Researcher: The starting design is a helical minibinder of 94 residues, aimed at an archaeal esterase. How does it sit?

Target: MLSVEDAYKIFHLDGFLRNINVSDIRLSRGHAEIEIPLEKNLLRVGGIMNGGAIMALSDAVGGISVMTNEGVQNEFTVNLNVNYLRQISTGPVKFIATTDRIGGKLAFCRIEVVDGNQELCATLIGTWYVVR

Starting binder: SERERIRQDIAQLLKMMHHVKAALKNGDMAKAKKLAQDIIAYTEEAIGRLSGKYPKVKAFLQDHLRQMKEFAKNPSEDKLFNILDHFFEEWDKQ

This is the structural model for those sequences.
């Protein structure tokens, strides 16, 4: 089961994620909440959060939620689908991932993305291949 | 349990170090130094809470404290990256 220390290590070592600041990480079985300051390197032209950044961070947090389940050694994203509901212009941004179902080979997660005003700004669903 | 409290302290130190990382990335040296002092104080308190049952954890925290005191004199992104590398490497031994 992935620990909070392990999650911070990911945000330290990962070649992409180490360039993104993280302000809080909270984990429980099948659940991950990660808080990201909305900084300049995450903004598109026009000053709102880049849609690709939302996808990339949601993918990371979804995978982390899978890793918090018992007996999971590794995970690989199969698919991830996003509904962009509201522009994000106010941070911090919170990514909330829940593993809805996990079997021997596949995990199914939902992710909610919430802005600094506590508004739901994106929802995602995805499938992960599980290595045991 | 004392082991659980130690792990909570480790998680809190990591959170605080990532706040220093953010301050440095934003060029806010004054905030980085202030947050580094907060880490120093927290580490001292964590050491003070330890029983005699965890001498290796105490040595780990004392080493971290030494590095953070030196870091706070002239913070930089490269120094913090190295401190985090060392932190994870040494904590994995605990």
């Amino acid at each position: 089961m992935l620990s909070v220390e392990d999650a911070y290590k990911i945000f330290h070592l990962d070649g992409f994620l180490r360039n993104i600041n993280v302000s809080d990480i909270r984990l429980s079985r099948g659940h991950a909440e990660i808080e990201i300051p909305l900084e300049k390197n995450l903004l598109r032209v026009g000053g709102i959060m880049n849609g690709g950044a939302i996808m990339a961070l949601s993918d990371a947090v979804g995978g982390i939620s899978v890793m918090t389940n018992e007996g999971v050694q590794n995970e690989f994203t199969v698919n991830l689908n996003v509904n962009y509901l509201r522009q994000i212009s106010t941070g911090p941004v919170k990514f909330i991932a829940t593993t809805d179902r996990i079997g021997g080979k596949l995990a199914f997660c939902r992710i909610e993305v919430v802005d600094g005003n506590q508004e739901l700004c994106a929802t995602l669903i995805g499938t992960w291949y599980v290595v045991r | 349990s004392e082991r659980e409290r130690i792990r909570q302290d480790i998680a809190q130190l990591l959170k605080m170090m990532h706040h220093v990382k953010a301050a440095l990335k934003n060029g806010d040296m004054a905030k980085a130094k202030k947050l580094a002092q907060d880490i120093i104080a927290y580490t001292e308190e964590a050491i003070g809470r330890l029983s005699g049952k965890y001498p290796k954890v105490k040595a780990f925290l004392q080493d971290h404290l030494r590095q953070m005191k030196e870091f706070a004199k002239n913070p930089s992104e490269d120094k913090l990256f190295n401190i985090l590398d060392h932190f994870f490497e040494e904590w994995d031994k605990q």

Modeller: Binder helix 1 runs from the target's helical Val4, Glu5 and Tyr8 to its Asn21 loop and the strand carrying Ser23 and Asp24. Binder helix 4 covers target Tyr8, Lys9 and His12. These structures, like every binding change we discuss, are computed and unconfirmed by measurement.

Researcher: In helix 1, binder Lys15 forms a salt bridge with target Asp24, and Lys25 hydrogen-bonds to the target's Asn19 backbone. Does K15R with K25L undermine what the design already does well?

Modeller: Yes, severely, in the prediction. Neither new residue can be placed reliably, so contacts offer no explanation, and neither mutation can be singled out.

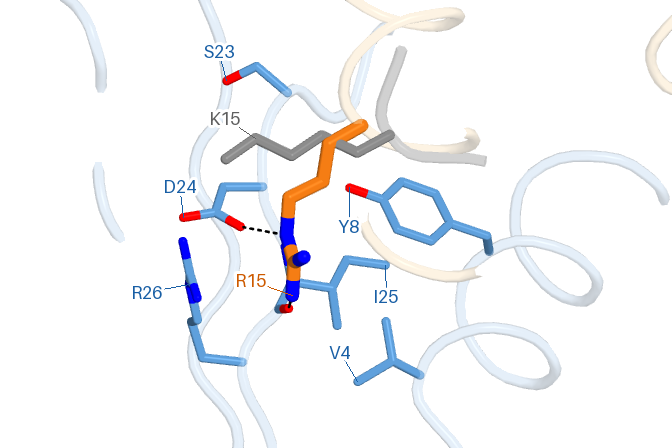
K15R near target Ser23, Asp24 and Arg26, with the old side chain gray, the new one orange and target residues blue. In every panel, a dashed line is a polar contact in that particular model; the description keeps to bonds found in a majority of the models.

Researcher: Binder Ala22 rests against target Asn21. Can I order A22L without worrying about losing binding?

Modeller: No, predicted binding drops. Leucine keeps Asn21 and reaches target Pro37 and Glu39, but a bulky hydrocarbon may suit this largely polar patch poorly.

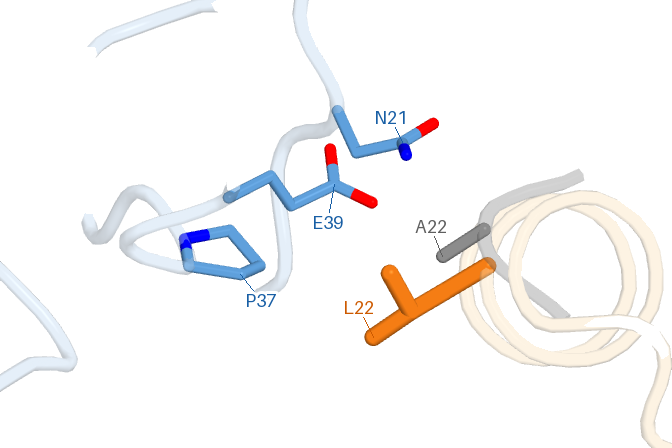
A22L beside target Asn21, Pro37 and Glu39.

Researcher: Phe88, on binder helix 4, lies against target Tyr8, Lys9 and His12. Can the F88Y variant out-bind the running best?

Modeller: No, it is predicted to tie. Tyrosine keeps that packing and hydrogen-bonds to the Tyr8 and Lys9 backbone, while binder His18 picks up target Phe11. The shared ring probably does the useful work.

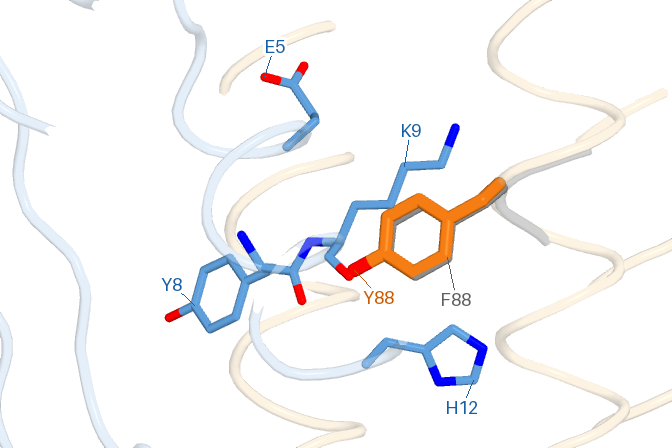
F88Y with target Tyr8, Lys9 and His12.

Researcher: Does K25N alone, replacing the binder lysine that reaches the target's Asn19 backbone, reduce binding?

Modeller: No, predicted binding holds. The shorter asparagine hydrogen-bonds to target Asn21 instead, apparently an even trade.

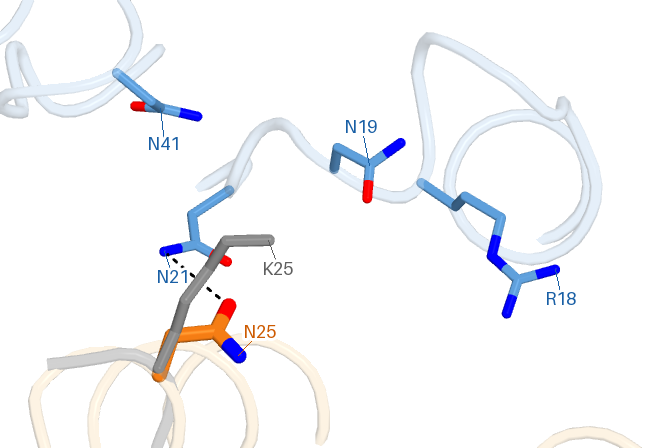
K25N near target Asn19 and Asn21.

Researcher: Binder Ala11 touches target Val4, and binder Asp92 pairs with target Lys9. Say we engineer in A11K and D92E. Gain, loss, or no real change?

Modeller: A predicted loss. Lys11 touches target Val4 and Glu5, and Glu92 retains the salt bridge. Those contacts don't explain the drop, and either longer side chain could be responsible.

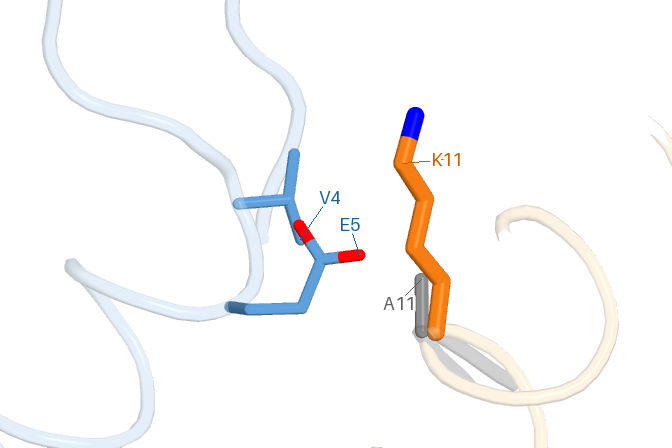
A11K beside target Val4 and Glu5.

Researcher: Leu14, in binder helix 1, nestles against target Glu5 and Tyr8. Tighter or looser binding after L14F?

Modeller: Much looser, by prediction, with no dependable placement for the phenylalanine. My inference is that a rigid ring overfills the space leucine occupies.

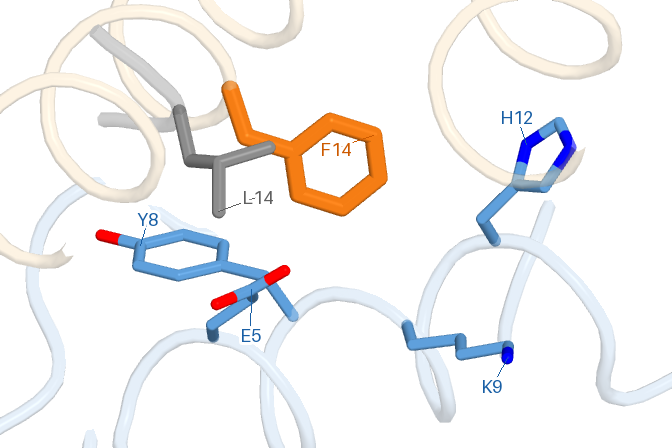
L14F near target Glu5, Tyr8, Lys9 and His12.

Researcher: Binder His18 contacts target Tyr8 and Val22, Lys25 bonds to the target's Asn19 backbone, and Gln62 in helix 3 has no lasting contact. Does combining H18F, K25Q and Q62E undermine the running best?

Modeller: No, it is predicted to build on it, and this variant becomes the running best. Phe18 meets target Tyr8, Phe11 and His12, Gln25 hydrogen-bonds to target Asn21, and Glu62 stays off the interface. A nonpolar ring plausibly suits that aromatic cluster, though the mutations share the credit.

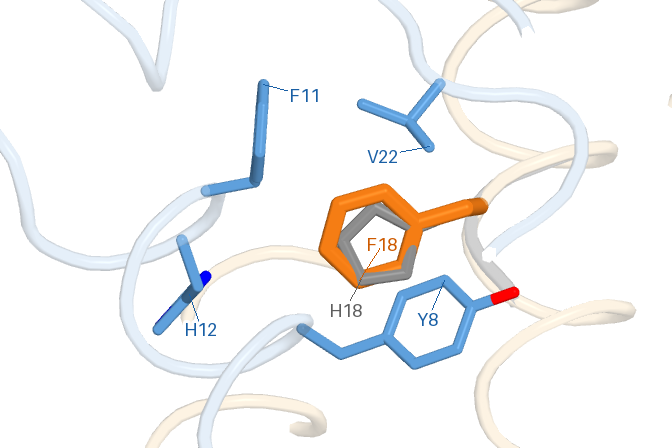
H18F among target Tyr8, Phe11, His12 and Val22.

Researcher: Binder Leu84, in helix 4, leans on target His12. Can I order L84M without risking binding?

Modeller: No, modelled binding falls. Methionine still touches His12, and binder Phe18 adds target Val22, so no lost contact accounts for it. Perhaps the flexible, unbranched chain costs more to hold in place.

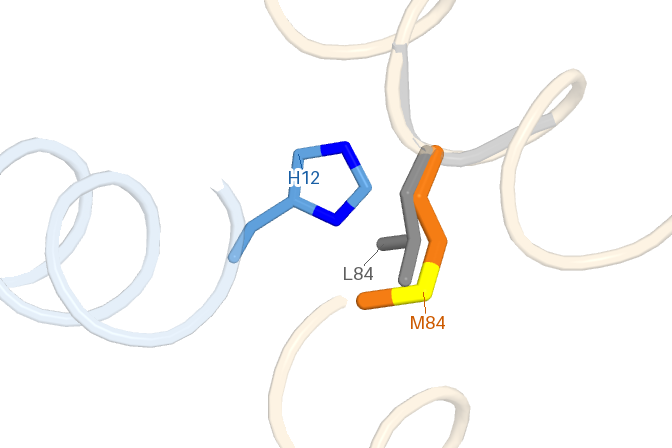
L84M against target His12.

Researcher: Binder Ile10 sits against target Glu5. Can the I10V variant out-bind the running best?

Modeller: No, the prediction is a tie. Valine keeps the contact, suggesting isoleucine's extra carbon is dispensable. Binder Asp85 loses a backbone hydrogen bond with target His12, at no apparent cost.

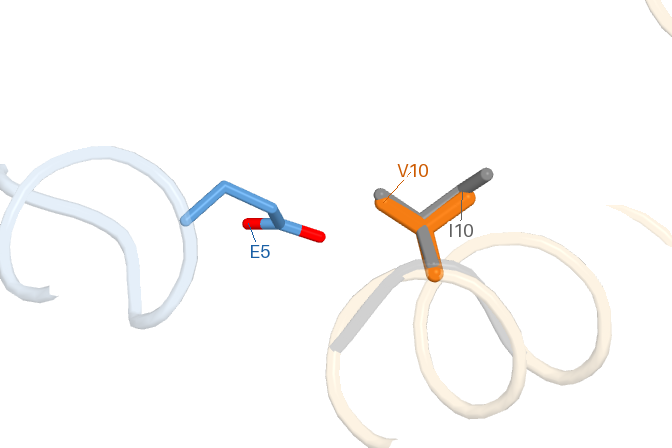
I10V beside target Glu5.

Researcher: In the running best, binder Arg7 only grazes target Glu5, and Pro55 in helix 3 has no stable contact. Does R7H with P55A reduce binding?

Modeller: No, it increases predicted binding, and both mutations carry forward. His7 hydrogen-bonds to Glu5, although binder Asp85 loses its backbone bond with target His12. Ala55 remains off the target but might steady its helix, since alanine favors helices more than proline does. Either mutation could explain the gain.

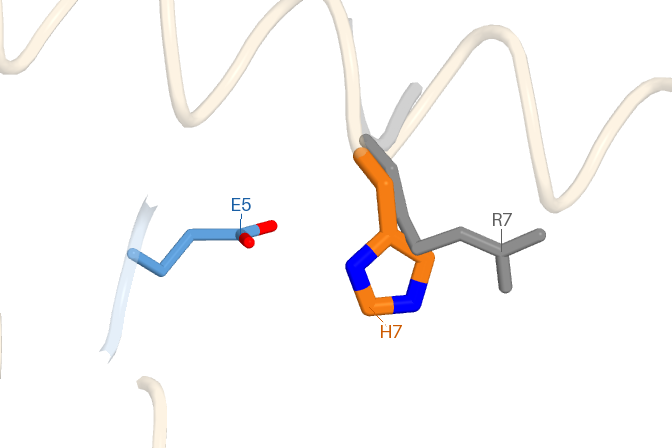
R7H next to target Glu5.

Researcher: Binder Asp85 hydrogen-bonds to target His12. Say we engineer in D85T. Gain, loss, or no real change?

Modeller: A predicted gain, giving a new running best. Thr85 keeps a hydrogen bond to His12 and restores the backbone one, while binder Phe18 adds target Val22. A neutral hydroxyl may be easier to tuck into the interface than a carboxylate, which is costly to strip of water.

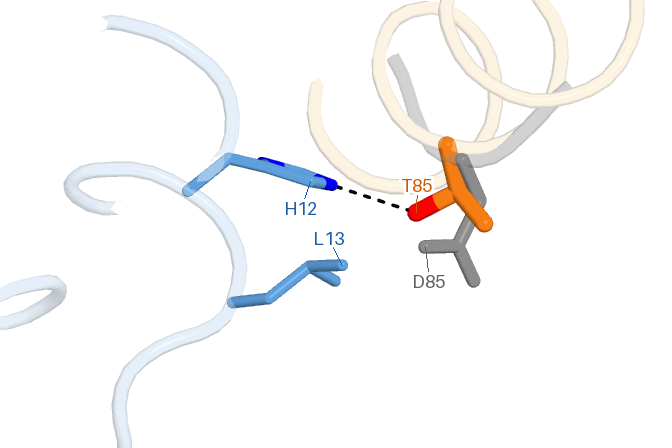
D85T near target His12 and Leu13.

Researcher: Binder Ala22 touches target Asn21, and Phe81 in helix 4 touches target His12. Tighter or looser with A22S and F81Y?

Modeller: Neither, really, in the prediction. Ser22 adds a hydrogen bond to target Glu39 and Tyr81 reaches target Arg18, both keeping their old partners, while binder Phe18 loses target Val22. The new hydroxyls seem tolerated, though opposing effects could cancel.

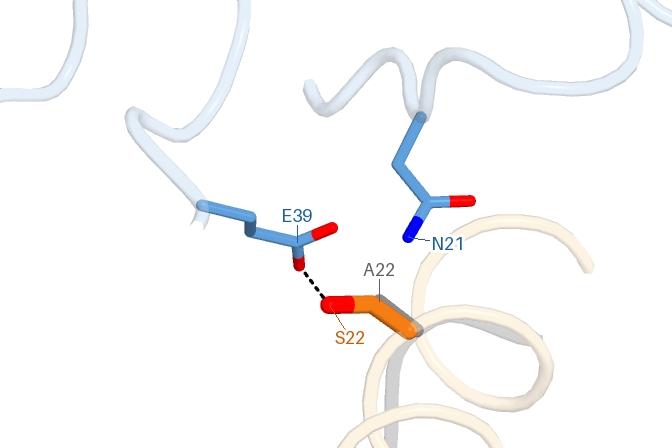
A22S with target Asn21 and Glu39.

Researcher: Binder Lys33, in helix 2, makes no regular contact, and Leu84 meets target His12. Does K33E with L84I undermine the running best?

Modeller: No, it keeps pace in predicted binding. Glu33 stays clear and Ile84 still meets His12. Considering the methionine result, a branched hydrocarbon may be what suits this spot.

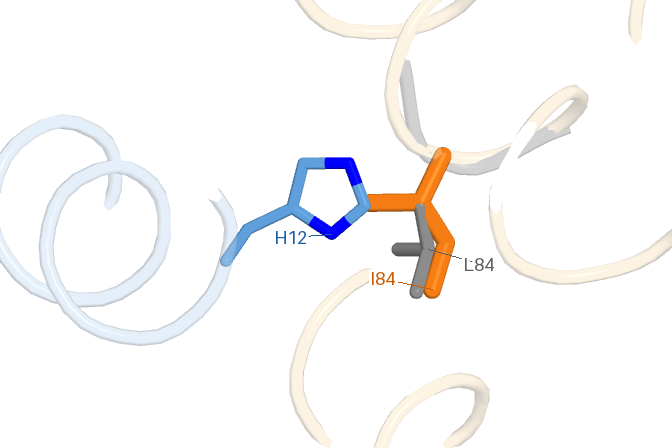
L84I against target His12.

Researcher: Binder His19 lies on target Ser23 and hydrogen-bonds to its backbone, Ala22 touches target Asn21, and Asn82 has no persistent partner. Can I safely order H19N, A22G and N82D together?

Modeller: No, binding is expected to drop. Asn19 only brushes target Val22 and Ser23, Gly22 hardly reaches Asn21, and Asp82 finds no partner. The smaller side chains probably loosen this edge, and glycine may weaken the helix, but I can't apportion the loss.

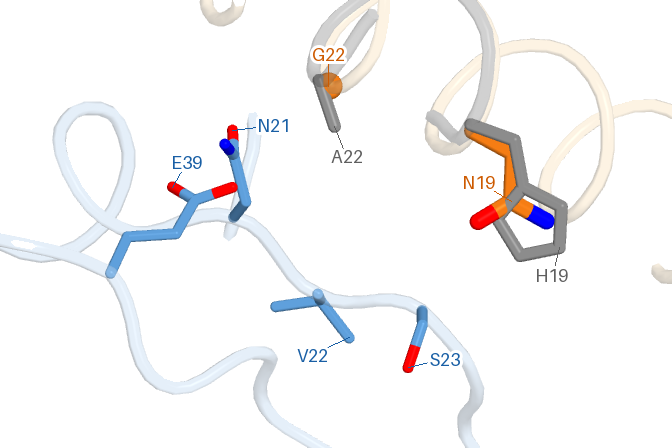
H19N and A22G near target Asn21, Val22 and Ser23.

Researcher: Binder Phe18 contacts target Tyr8, Phe11, His12 and Val22. Binder Gln25 bonds to target Asn21, and Phe88 covers target Tyr8, Lys9 and His12. Can the F18H, Q25K, F88L variant out-bind the running best?

Modeller: No, it is predicted to fall short. His18 retains only Tyr8 and Val22, Lys25 returns to the target's Asn19 backbone, and Leu88 lets go of Tyr8. Thinner packing around the target's aromatic residues is a likely cause.

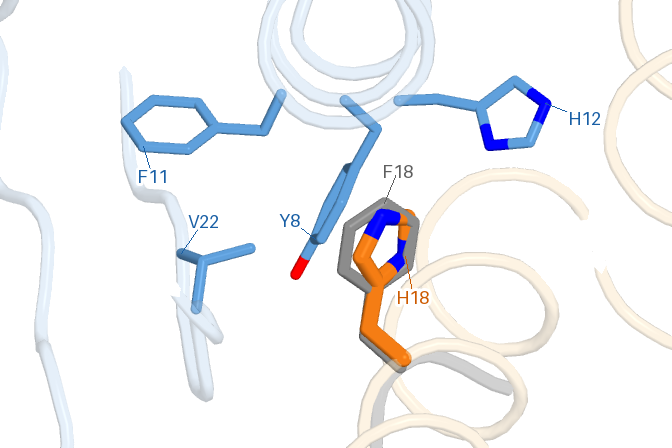
F18H with target Tyr8, Phe11, His12 and Val22.

Researcher: Suppose Gln25 stays, and F18H and F88L replace those same rings alongside R66A, at a helix 3 arginine with no settled contact. Does that reduce binding?

Modeller: Yes, it reduces predicted binding. His18 keeps target Phe11 this time but loses His12, Leu88 again misses Tyr8, and Ala66 stays off the target. The recurring loss points toward the shared mutations, without separating them.

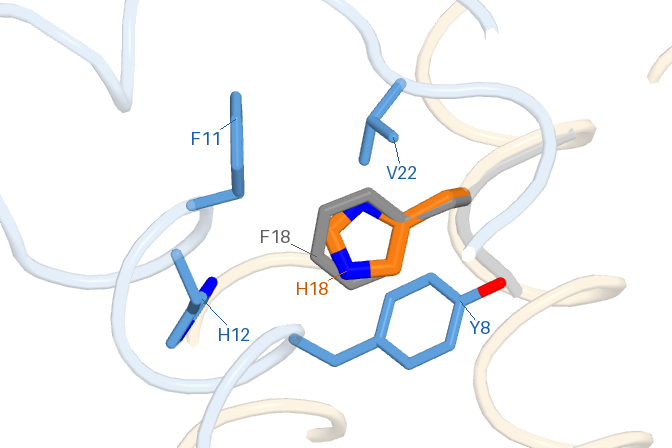
F18H amid target Tyr8, Phe11, His12 and Val22.

Researcher: Binder Ala11 touches target Val4, Lys15 pairs with target Asp24 near the like-charged Arg26, and Phe81 rests on target His12. Say we engineer in A11M, K15W and F81H. Gain, loss, or no real change?

Modeller: A large predicted loss. Met11 adds target Glu5, and His81 adds a backbone hydrogen bond with His12. Trp15 lies on Asp24 and bonds to the target's Ser23 backbone, but the salt bridge is gone. Binder His7 and His19 also lose their hydrogen bonds, so the added bulk may displace helix 1.

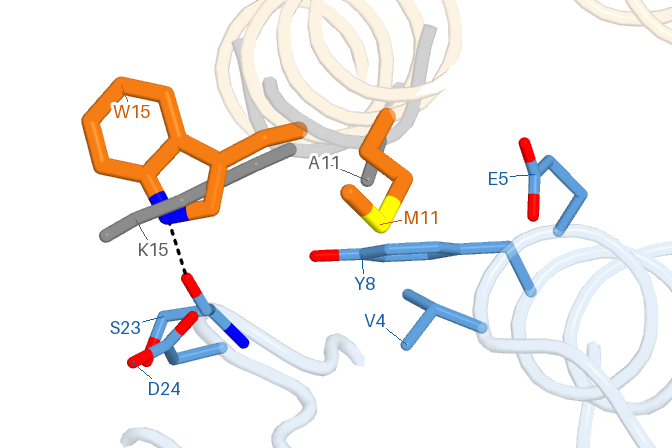
K15W and A11M near target Val4, Glu5, Ser23 and Asp24.

Researcher: Tighter or looser after F88D alone, replacing the binder ring against target Tyr8, Lys9 and His12?

Modeller: Looser, as modelled. Aspartate touches only Lys9, and binder Asn26 loses its hydrogen bond to target Glu39. A negative charge near lysine apparently cannot replace the ring's broad packing.

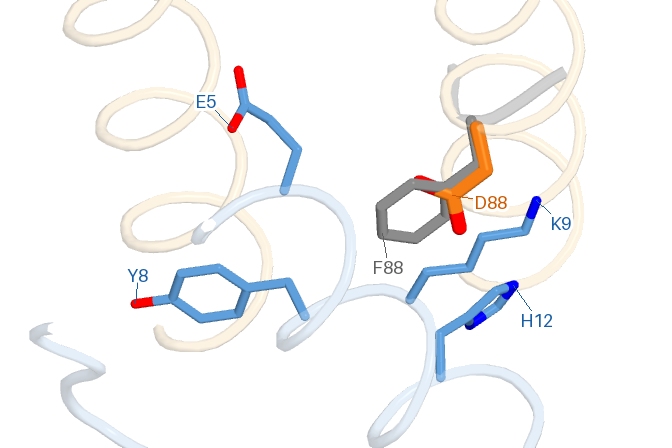
F88D with target Tyr8, Lys9 and His12.

Researcher: Which design is best overall?

Modeller: The one carrying R7H, H18F, K25Q, P55A, Q62E and D85T. It is predicted to bind far better than the start, with a confidently modelled interface.

Final binder: SERERIHQDIAQLLKMMFHVKAALQNGDMAKAKKLAQDIIAYTEEAIGRLSGKYAKVKAFLEDHLRQMKEFAKNPSEDKLFNILTHFFEEWDKQ

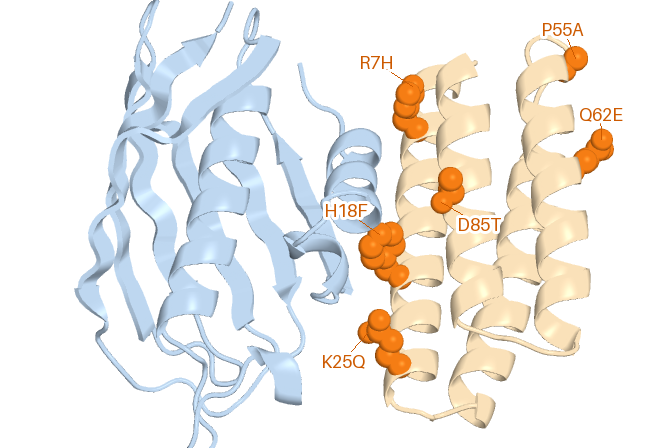
The final complex, with the target pale blue, the binder pale orange and side chains that differ from the start as orange spheres.

Researcher: What does this target want from a binder?

Modeller: The predictions favor nonpolar packing around target Tyr8, Phe11 and His12: phenylalanine at binder position 18, phenylalanine or tyrosine at 81 and 88, leucine at 14, and leucine or isoleucine at 84. Around that core they favor polar partners: binder Thr85 for target His12, His7 for Glu5, Lys15 for Asp24, His19 for Ser23, Gln25 for Asn21 and Asp92 for Lys9. Binder positions 11 and 22 appear to suit small residues such as alanine.

They argue against phenylalanine at binder position 14, leucine at 22, methionine at 84 and aspartate at 88. Enlarging 11 or replacing Lys15 also looks risky, though that evidence, like the support for His7, Phe18 and Gln25, comes from combined mutations. Extra contacts alone are a poor guide, since several variants gain them with no rise in predicted binding.